# Reviewing a minibinder against the chaperone GrpE

The starting design was a 93-residue minibinder with three helices and a C-terminal strand, directed at the molecular chaperone GrpE from Gammaproteobacteria.

Target sequence: MQPQTKQEIKVPKMYLTILNHLYEIERKVGDLDEFKKITRNIEKIKNAFLLEDGNEISYEDPMGQKFDETRLDLEAHIVGTNTENLEVIDVVKPIIRVKNQLLGRSYVVQRGIVSVESK

Starting binder: NSFWVEIVLRILLFVKNKLRDVREDQMEGSDDEEDSKKLKEAREILEVAKELVEELARSGKISPEERERFERFIEALEEEVEEMFLIRIRFVD

Predicted structure:
């Protein structure tokens, strides 16, 4: 028997604000050795976000990933005139995704905003 | 043929953008019946796009590589449409 009701996932707006700020902090300190402990703390914090239904919500950094139009989790600005073999070279906003670990399902809440360039 | 490749891409990008807009509106509290109407429209457009890709491949207007690329894109969009029929995402305070 098919489910008859649509499932609703409730996302606090403040979670998006916090996750976007954590991403920015991670970007600014992530390459600096003296801040390795802060990076670990950021990772633990971002992995602790749970929605009321038990789904996880977190950000993902698409830097360096391959891009084509089938990436429904990204909005891309193409740098240059070549549109083949595009890769992410700059990230304005991360991907924010809700994940259900038991069912192996995920849902995009915020598309990553990126610049891509042919490599 | 670059003409037909561009036409198919424009159709599929239109659907991709439509689904983004529906999800964003849904998260801001749009009416479920209105969202469902837009999702049904997206599904119909994807059915037409699938038929077009099949005909273009049959007539040699697109290469096997282009056909596979379009089929993957259509499949991804169809999966998202069906997920959006089952799952609604809402912002809360």
């Amino acid at each position: 028997m098919q489910p008859q009701t649509k499932q609703e996932i409730k996302v606090p707006k403040m979670y998006l604000t916090i996750l976007n700020h954590l991403y920015e902090i991670e970007r600014k300190v992530g390459d600096l050795d003296e801040f390795k402990k802060i990076t670990r703390n950021i990772e633990k914090i971002k992995n602790a976000f749970l929605l009321e239904d038990g789904n996880e919500i977190s950000y993902e950094d698409p830097m360096g990933q391959k891009f084509d139009e089938t990436r429904l989790d990204l909005e891309a600005h193409i740098v240059g005139t070549n549109t083949e073999n595009l890769e992410v070279i700059d990230v304005v906003k991360p991907i924010i995704r809700v994940k259900n670990q038991l069912l192996g399902r995920s849902y995009v809440v915020q598309r990553g905003i990126v610049s891509v360039e042919s490599k | 043929n670059s003409f037909w490749v561009e036409i198919v891409l424009r159709i599929l990008l239109f659907v991709k953008n439509k689904l983004r807009d529906v999800r964003e509106d849904q998260m801001e509290g749009s009416d479920d019946e209105e969202d469902s109407k837009k999702l049904k429209e997206a599904r119909e457009i994807l059915e037409v796009a699938k038929e077009l890709v099949e005909e273009l491949a049959r007539s040699g207007k697109i290469s096997p590589e282009e056909r596979e690329r379009f089929e993957r894109f259509i499949e991804a969009l169809e999966e998202e449409v069906e997920e959006m029929f089952l799952i609604r995402i809402r912002f809360v305070d």

The binder's strand paired with the target's through backbone hydrogen bonds to Gln7, Ile9, Val11 and Lys13. Its first and third helices lay against the target's Glu69–Leu72 loop and reached target Tyr107, Val109 and Arg111.

All structures and binding effects here were computed, and none was measured in a laboratory. Each trial edited the best design so far, called the parent. Residues belong to the binder unless marked as the target's.

## 1. Q26M and R90E

Gln26, in the first helix, had no stable contact, while Arg90, in the strand, formed a salt bridge with target Glu8. Predicted binding was reduced. Met26 only grazed target Lys6. Glu90 kept the strand pairing but set a negative charge beside target Glu8, and Arg88 also lost its bridge there, so repulsion was the likely cause.

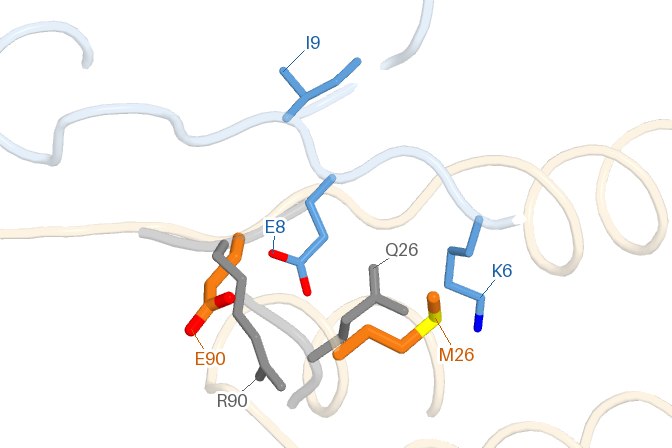
R90E and Q26M near target Lys6, Glu8 and Ile9, with old side chains gray, new ones orange and target residues blue. Each close-up shows one of several predicted models, with close polar atoms joined by dashes; the description keeps to bonds found in a majority of the models.

## 2. E80H, R88M and R90E

Glu80, in the third helix, rested on target Leu72, and both strand arginines bridged to target Glu8. Predicted binding was sharply reduced, and the binder could not be placed reliably. Removing both positive partners of that glutamate while adding an acid may explain this, though His80 could have contributed.

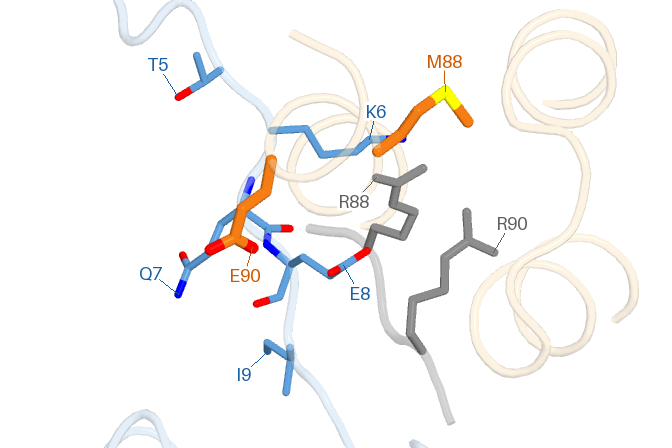
R88M and R90E, laid onto the parent's pose, near target Lys6, Glu8 and Ile9.

## 3. R69F, E83D and I87V

In the third helix, Arg69 bridged to target Glu69 and Glu83 lay against target Tyr107. Ile87, in the strand, touched target Gln7, Ile9 and Tyr107. Together the edits improved predicted binding and were carried forward.

Phe69 settled against target Asp68 and Thr70, while Lys16 took over the bridge to target Glu69. The shorter Asp83 gained a salt bridge with target Arg105, and Val87 still met target Ile9 and Tyr107. The aromatic packing and new charge pair were both plausible contributors.

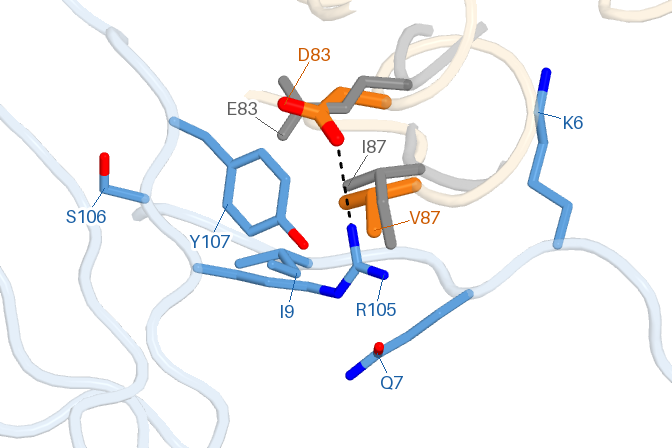
I87V and E83D near target Ile9, Arg105 and Tyr107.

## 4. I89Y and V92Y

In the strand, Ile89 lay against target Tyr107 and Val109, and Val92 against target Lys10 and Pro12. This pair reduced predicted binding, although Tyr89 also reached target Ile9 and Tyr92 target Val11. The added contacts did not explain the loss, but β-branched side chains may have suited the strand better than bulky rings.

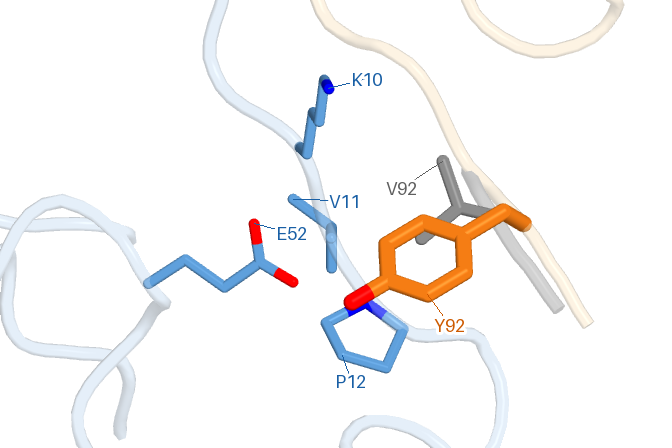
V92Y near target Lys10, Val11 and Pro12.

## 5. D83S and R88S

Asp83 bridged to target Arg105, and Arg88 to target Glu8. Predicted binding was essentially unchanged, and the parent stayed. Both bridges disappeared, but Ser83 still touched target Tyr107 and Ser88 kept the backbone pairing, suggesting that neither bridge was essential.

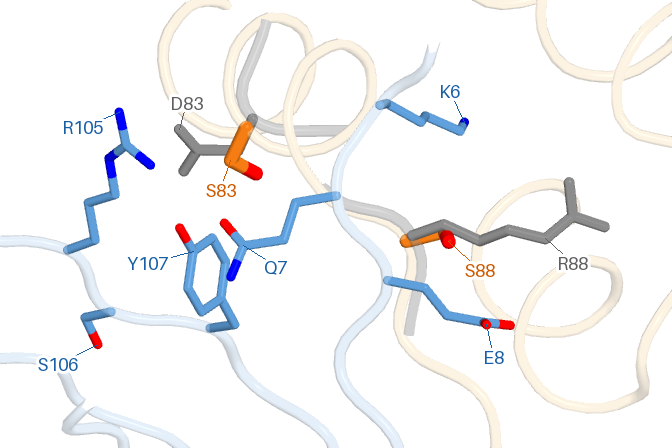
R88S and D83S near target Glu8, Arg105 and Tyr107.

## 6. M27H and S36Y

Met27, in the first helix, rested on target Val109, while Ser36, in the second, had no lasting contact. Predicted binding improved, making this the new parent. His27 only brushed target Val109, and Tyr36 found no stable partner in this model. Phe91 reached target Val109, but had also done so in trials 4 and 5, so the contacts left the gain unexplained.

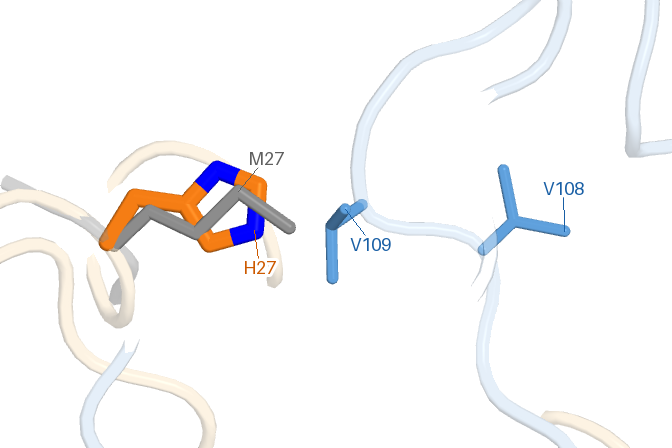
M27H near target Val108 and Val109.

## 7. K16H and V87L

Lys16, in the first helix, hydrogen-bonded to the backbone of target Glu69 and Arg71, bridged to the former and leaned on target Leu72. Val87 sat against target Ile9 and Tyr107. The variant had greatly reduced predicted binding and no dependable placement. Histidine, shorter and mostly neutral, probably could not replace lysine's hold on the loop, though Leu87 may also have fitted poorly.

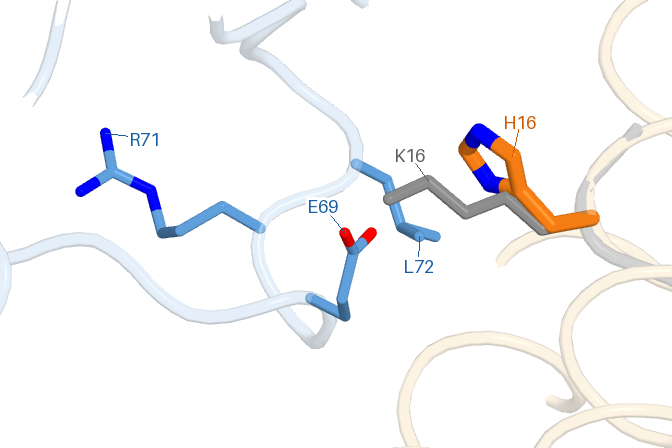
K16H, laid onto the parent's pose, near target Glu69, Arg71 and Leu72.

## 8. L13R and K38A

Leu13, in the first helix, touched target Glu69, while Lys38, in the second, had no regular partner. The result was improved predicted binding, and both edits were kept. Arg13 formed a salt bridge with target Glu69 as Lys16 gave up its own, and Ala38 made no stable contact. Arginine likely suited that acidic neighbor better than leucine, although the edits were not tested apart.

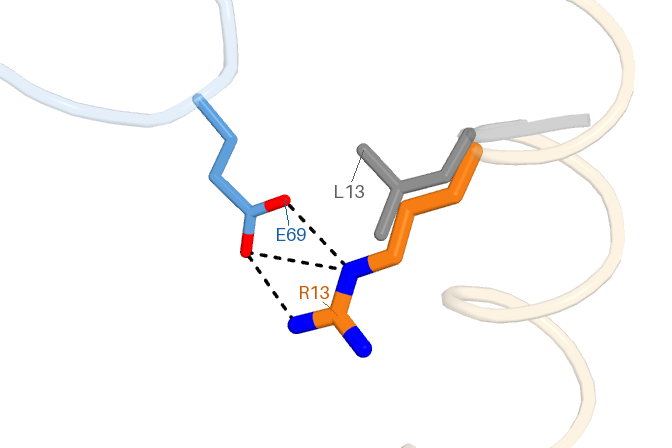
L13R beside target Glu69.

## 9. R10N, R20A and L86N

In the first helix, Arg10 had no stable contact, while Arg20 hydrogen-bonded to the backbone of target Leu74 and lay against target Arg111 despite their like charges. Leu86, ending the third helix, paired through its backbone with target Gln7. Predicted binding came out reduced. Asn86 kept that pairing, and neither Asn10 nor Ala20 engaged the target, making the loss of Arg20's reach the likeliest reason.

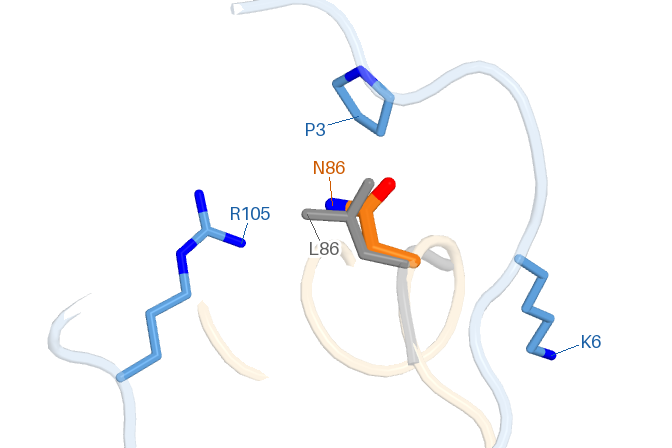
L86N near target Pro3, Lys6 and Arg105.

## 10. R20A, E54A and M84L

Arg20 reached target Leu74 and Arg111, and Glu54, in the second helix, had no lasting contact. The backbone of Met84, in the third, hydrogen-bonded to target Lys6. A large reduction in predicted binding followed. Leu84 kept its bond, Ala54 had no partner, and Ala20 merely skimmed target Arg111. Losing Arg20 probably mattered, but the contacts did not account for the size of the drop.

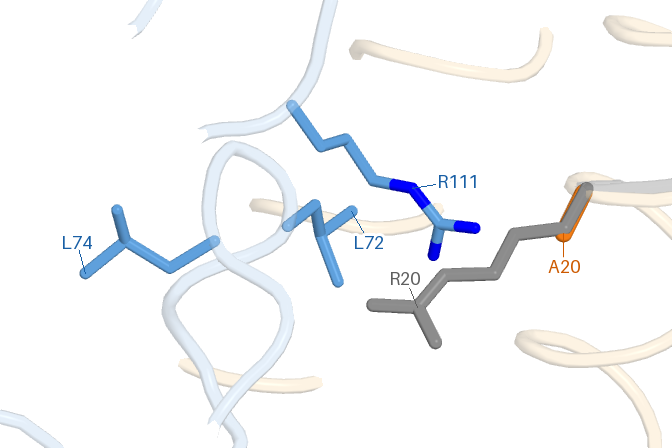
R20A near target Leu72, Leu74 and Arg111.

## 11. R13H and F85Q

Arg13 bridged to target Glu69, and Phe85, in the third helix, grazed target Lys6. Predicted binding was strongly reduced. His13 offered a hydrogen bond and packing in place of the salt bridge, consistent with a preference for positive charge there. Gln85 still grazed the lysine, but losing the ring may have loosened the binder's own packing.

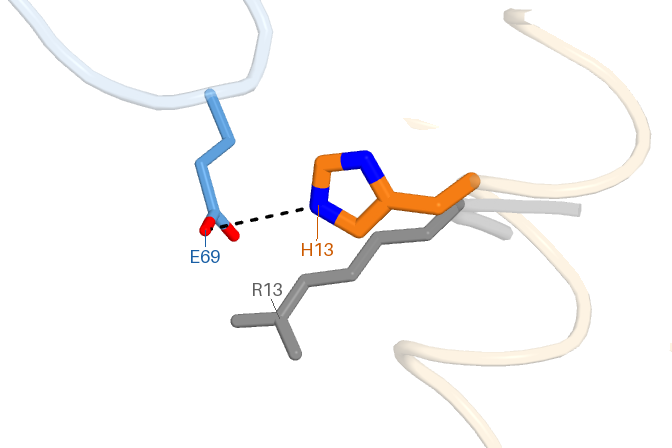
R13H beside target Glu69.

## 12. E24Q, E33R and V92I

Glu24, in the first helix, brushed target Arg111, and Glu33, in the second, brushed target Met1 and Gln2. Val92 lay against target Lys10. The edits left predicted binding about unchanged and were not kept. Gln24 and Arg33 lost what were apparently marginal contacts, while Ile92, still β-branched, preserved the pairing and added target Pro12.

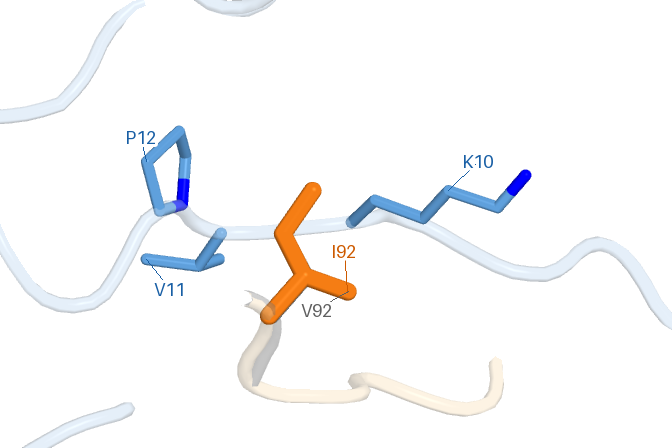
V92I near target Lys10, Val11 and Pro12.

## 13. E79G and L86N

Glu79, in the third helix, had no stable partner, and Leu86 bonded to target Gln7 through its backbone. Predicted binding held level, so the parent remained. Gly79 stayed out of contact and Asn86 kept the bond, suggesting that L86N was not the main problem in trial 9.

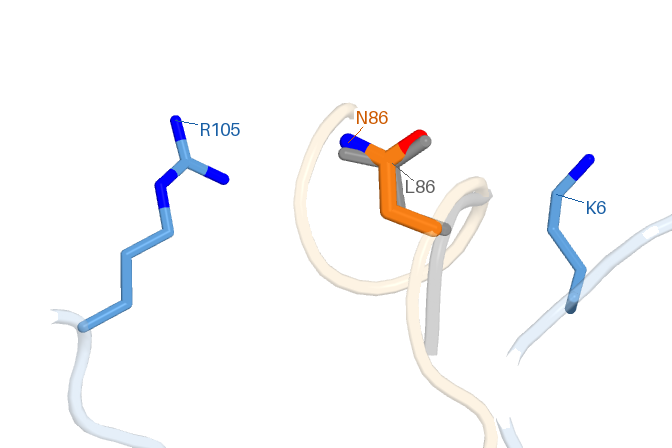
L86N near target Lys6 and Arg105.

## 14. R20A and D32S

Arg20 touched target Leu74 and Arg111, while Asp32, in a loop, had no lasting contact in this parent. Here predicted binding was reduced, and neither new residue engaged the target. Every variant carrying R20A had fared worse, a good indication that the arginine mattered, although the edit was never made alone.

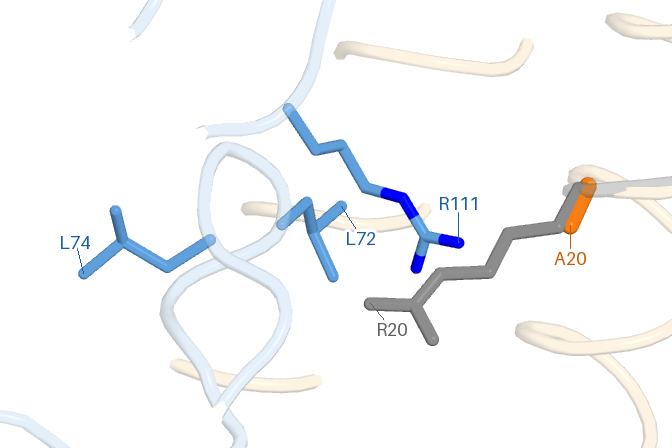
R20A near target Leu72, Leu74 and Arg111.

## 15. V92W and D93Q

Val92 paired with the backbone of target Val11 and Lys13, and the terminal Asp93 formed a salt bridge with that lysine. Predicted binding was greatly reduced. The binder shifted, putting Trp92 against target Thr5 and Lys6, and Gln93 against target Thr5, Gln7 and Arg105. The bulky ring, the lost charge or both probably unsettled the strand's register.

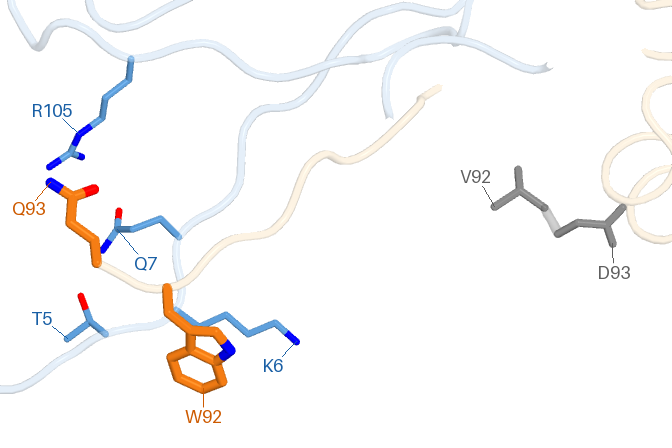
V92W and D93Q near target Thr5, Lys6, Gln7 and Arg105, with the parent laid onto the new pose.

## 16. L86V and R88K

Both old residues paired with the target's backbone, and Arg88 also touched target Lys6 and bridged to target Glu8. Predicted binding was effectively unchanged, and the edits were dropped. Val86 and Lys88 preserved those interactions, as might be expected when backbone bonds dominate and charge is conserved.

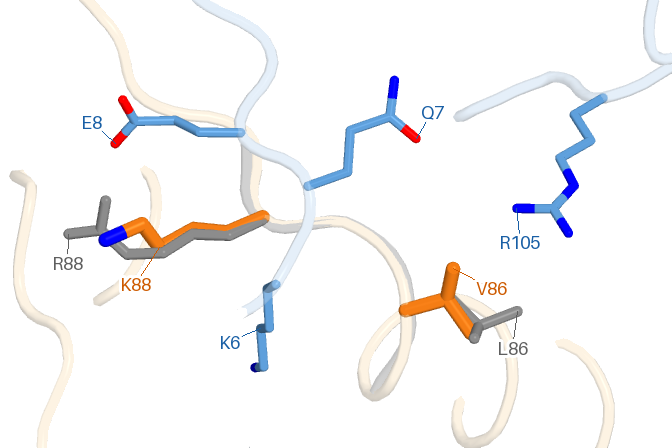
R88K and L86V near target Lys6, Gln7 and Glu8.

## 17. R90I and D93W

Arg90 bridged to target Glu8, and Asp93 to target Lys13. Replacing them reduced predicted binding. Ile90 and Trp93 lay against the same partners but could not complement their charges, which likely cost more than the packing returned.

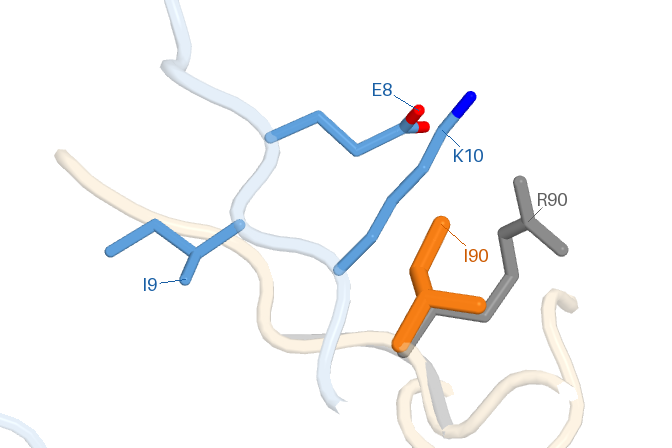
R90I near target Glu8, Ile9 and Lys10.

## 18. R23L, R72K and I89L

Arg23, in the first helix, had no stable contact. Arg72, in the third, bridged to target Asp68 and hydrogen-bonded to target Thr70, while Ile89 met target Tyr107 and Val109. Predicted binding was reduced overall. Leu23 gained target Val109, but Lys72 lost both polar bonds, Leu89 traded target Tyr107 for Ile9, and Arg88 lost its salt bridge. Any of these losses could have been responsible.

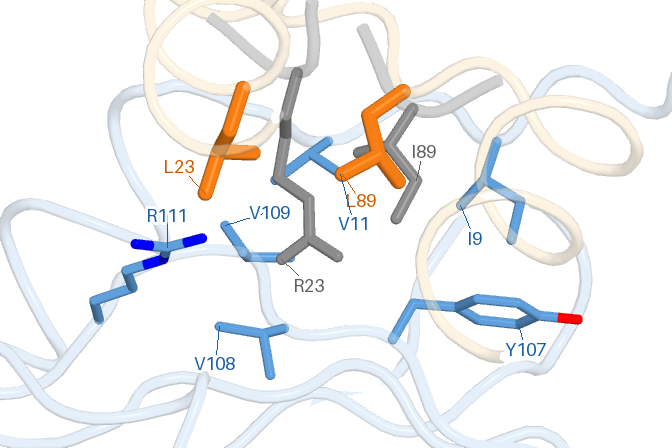
I89L and R23L near target Ile9, Tyr107 and Val109.

## 19. Y36E and F69L

In this parent, Tyr36 lay against target Met1, Gln2 and Pro3, and Phe69 against target Asp68 and Thr70. The variant showed steeply reduced predicted binding. Glu36 left the target's N-terminus, Leu69 only skimmed the loop, and Asp83 lost its salt bridge. One or both rings probably supplied a broad packing surface that the replacements lacked.

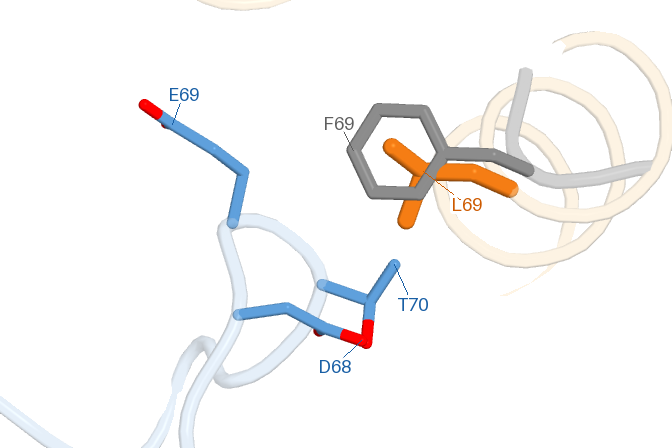
F69L near target Asp68, Glu69 and Thr70.

## The best design and what GrpE wants

The best design came from trial 8 and carried L13R, M27H, S36Y, K38A, R69F, E83D and I87V. Its predicted binding was much improved over the start, with a confidently modelled interface.

Final binder: NSFWVEIVLRILRFVKNKLRDVREDQHEGSDDEEDYKALKEAREILEVAKELVEELARSGKISPEEREFFERFIEALEEEVEDMFLVRIRFVD

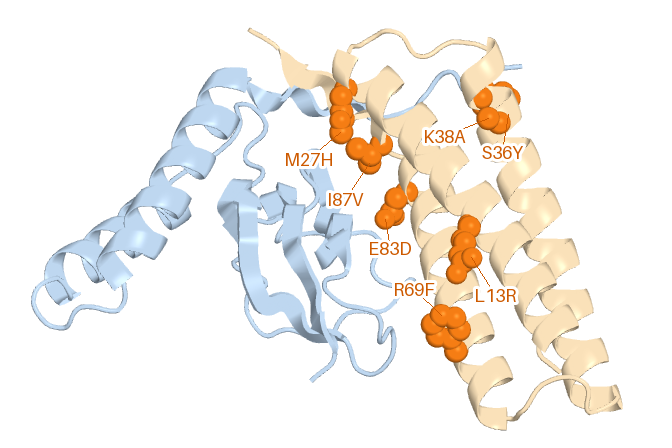
The final complex, with the target pale blue, the binder pale orange and side chains that differ from the start as orange spheres.

Because edits came in groups, these preferences are inferences. The predictions favored a strand paired along target Gln7–Lys13, with compact β-branched residues at 87, 89 and 92. Arg90 faced target Glu8 and Asp93 faced target Lys13, while Phe91, never varied, covered target Val11, Leu16 and Val109.

Around the target's Asp68–Leu74 stretch, the predictions favored long, positive side chains: Arg13 and Arg72 for its acids, and Lys16 and Arg20 for its backbone. They also favored aromatic rings at 69, against that loop, and at 36, against the target's N-terminus. Positions 24, 33, 79, 83, 86 and 88 tolerated some change.

The predictions argued against an acid or a hydrophobic residue at 90, large rings at 89, 92 or 93, histidine at 13 or 16, and shortening Arg20.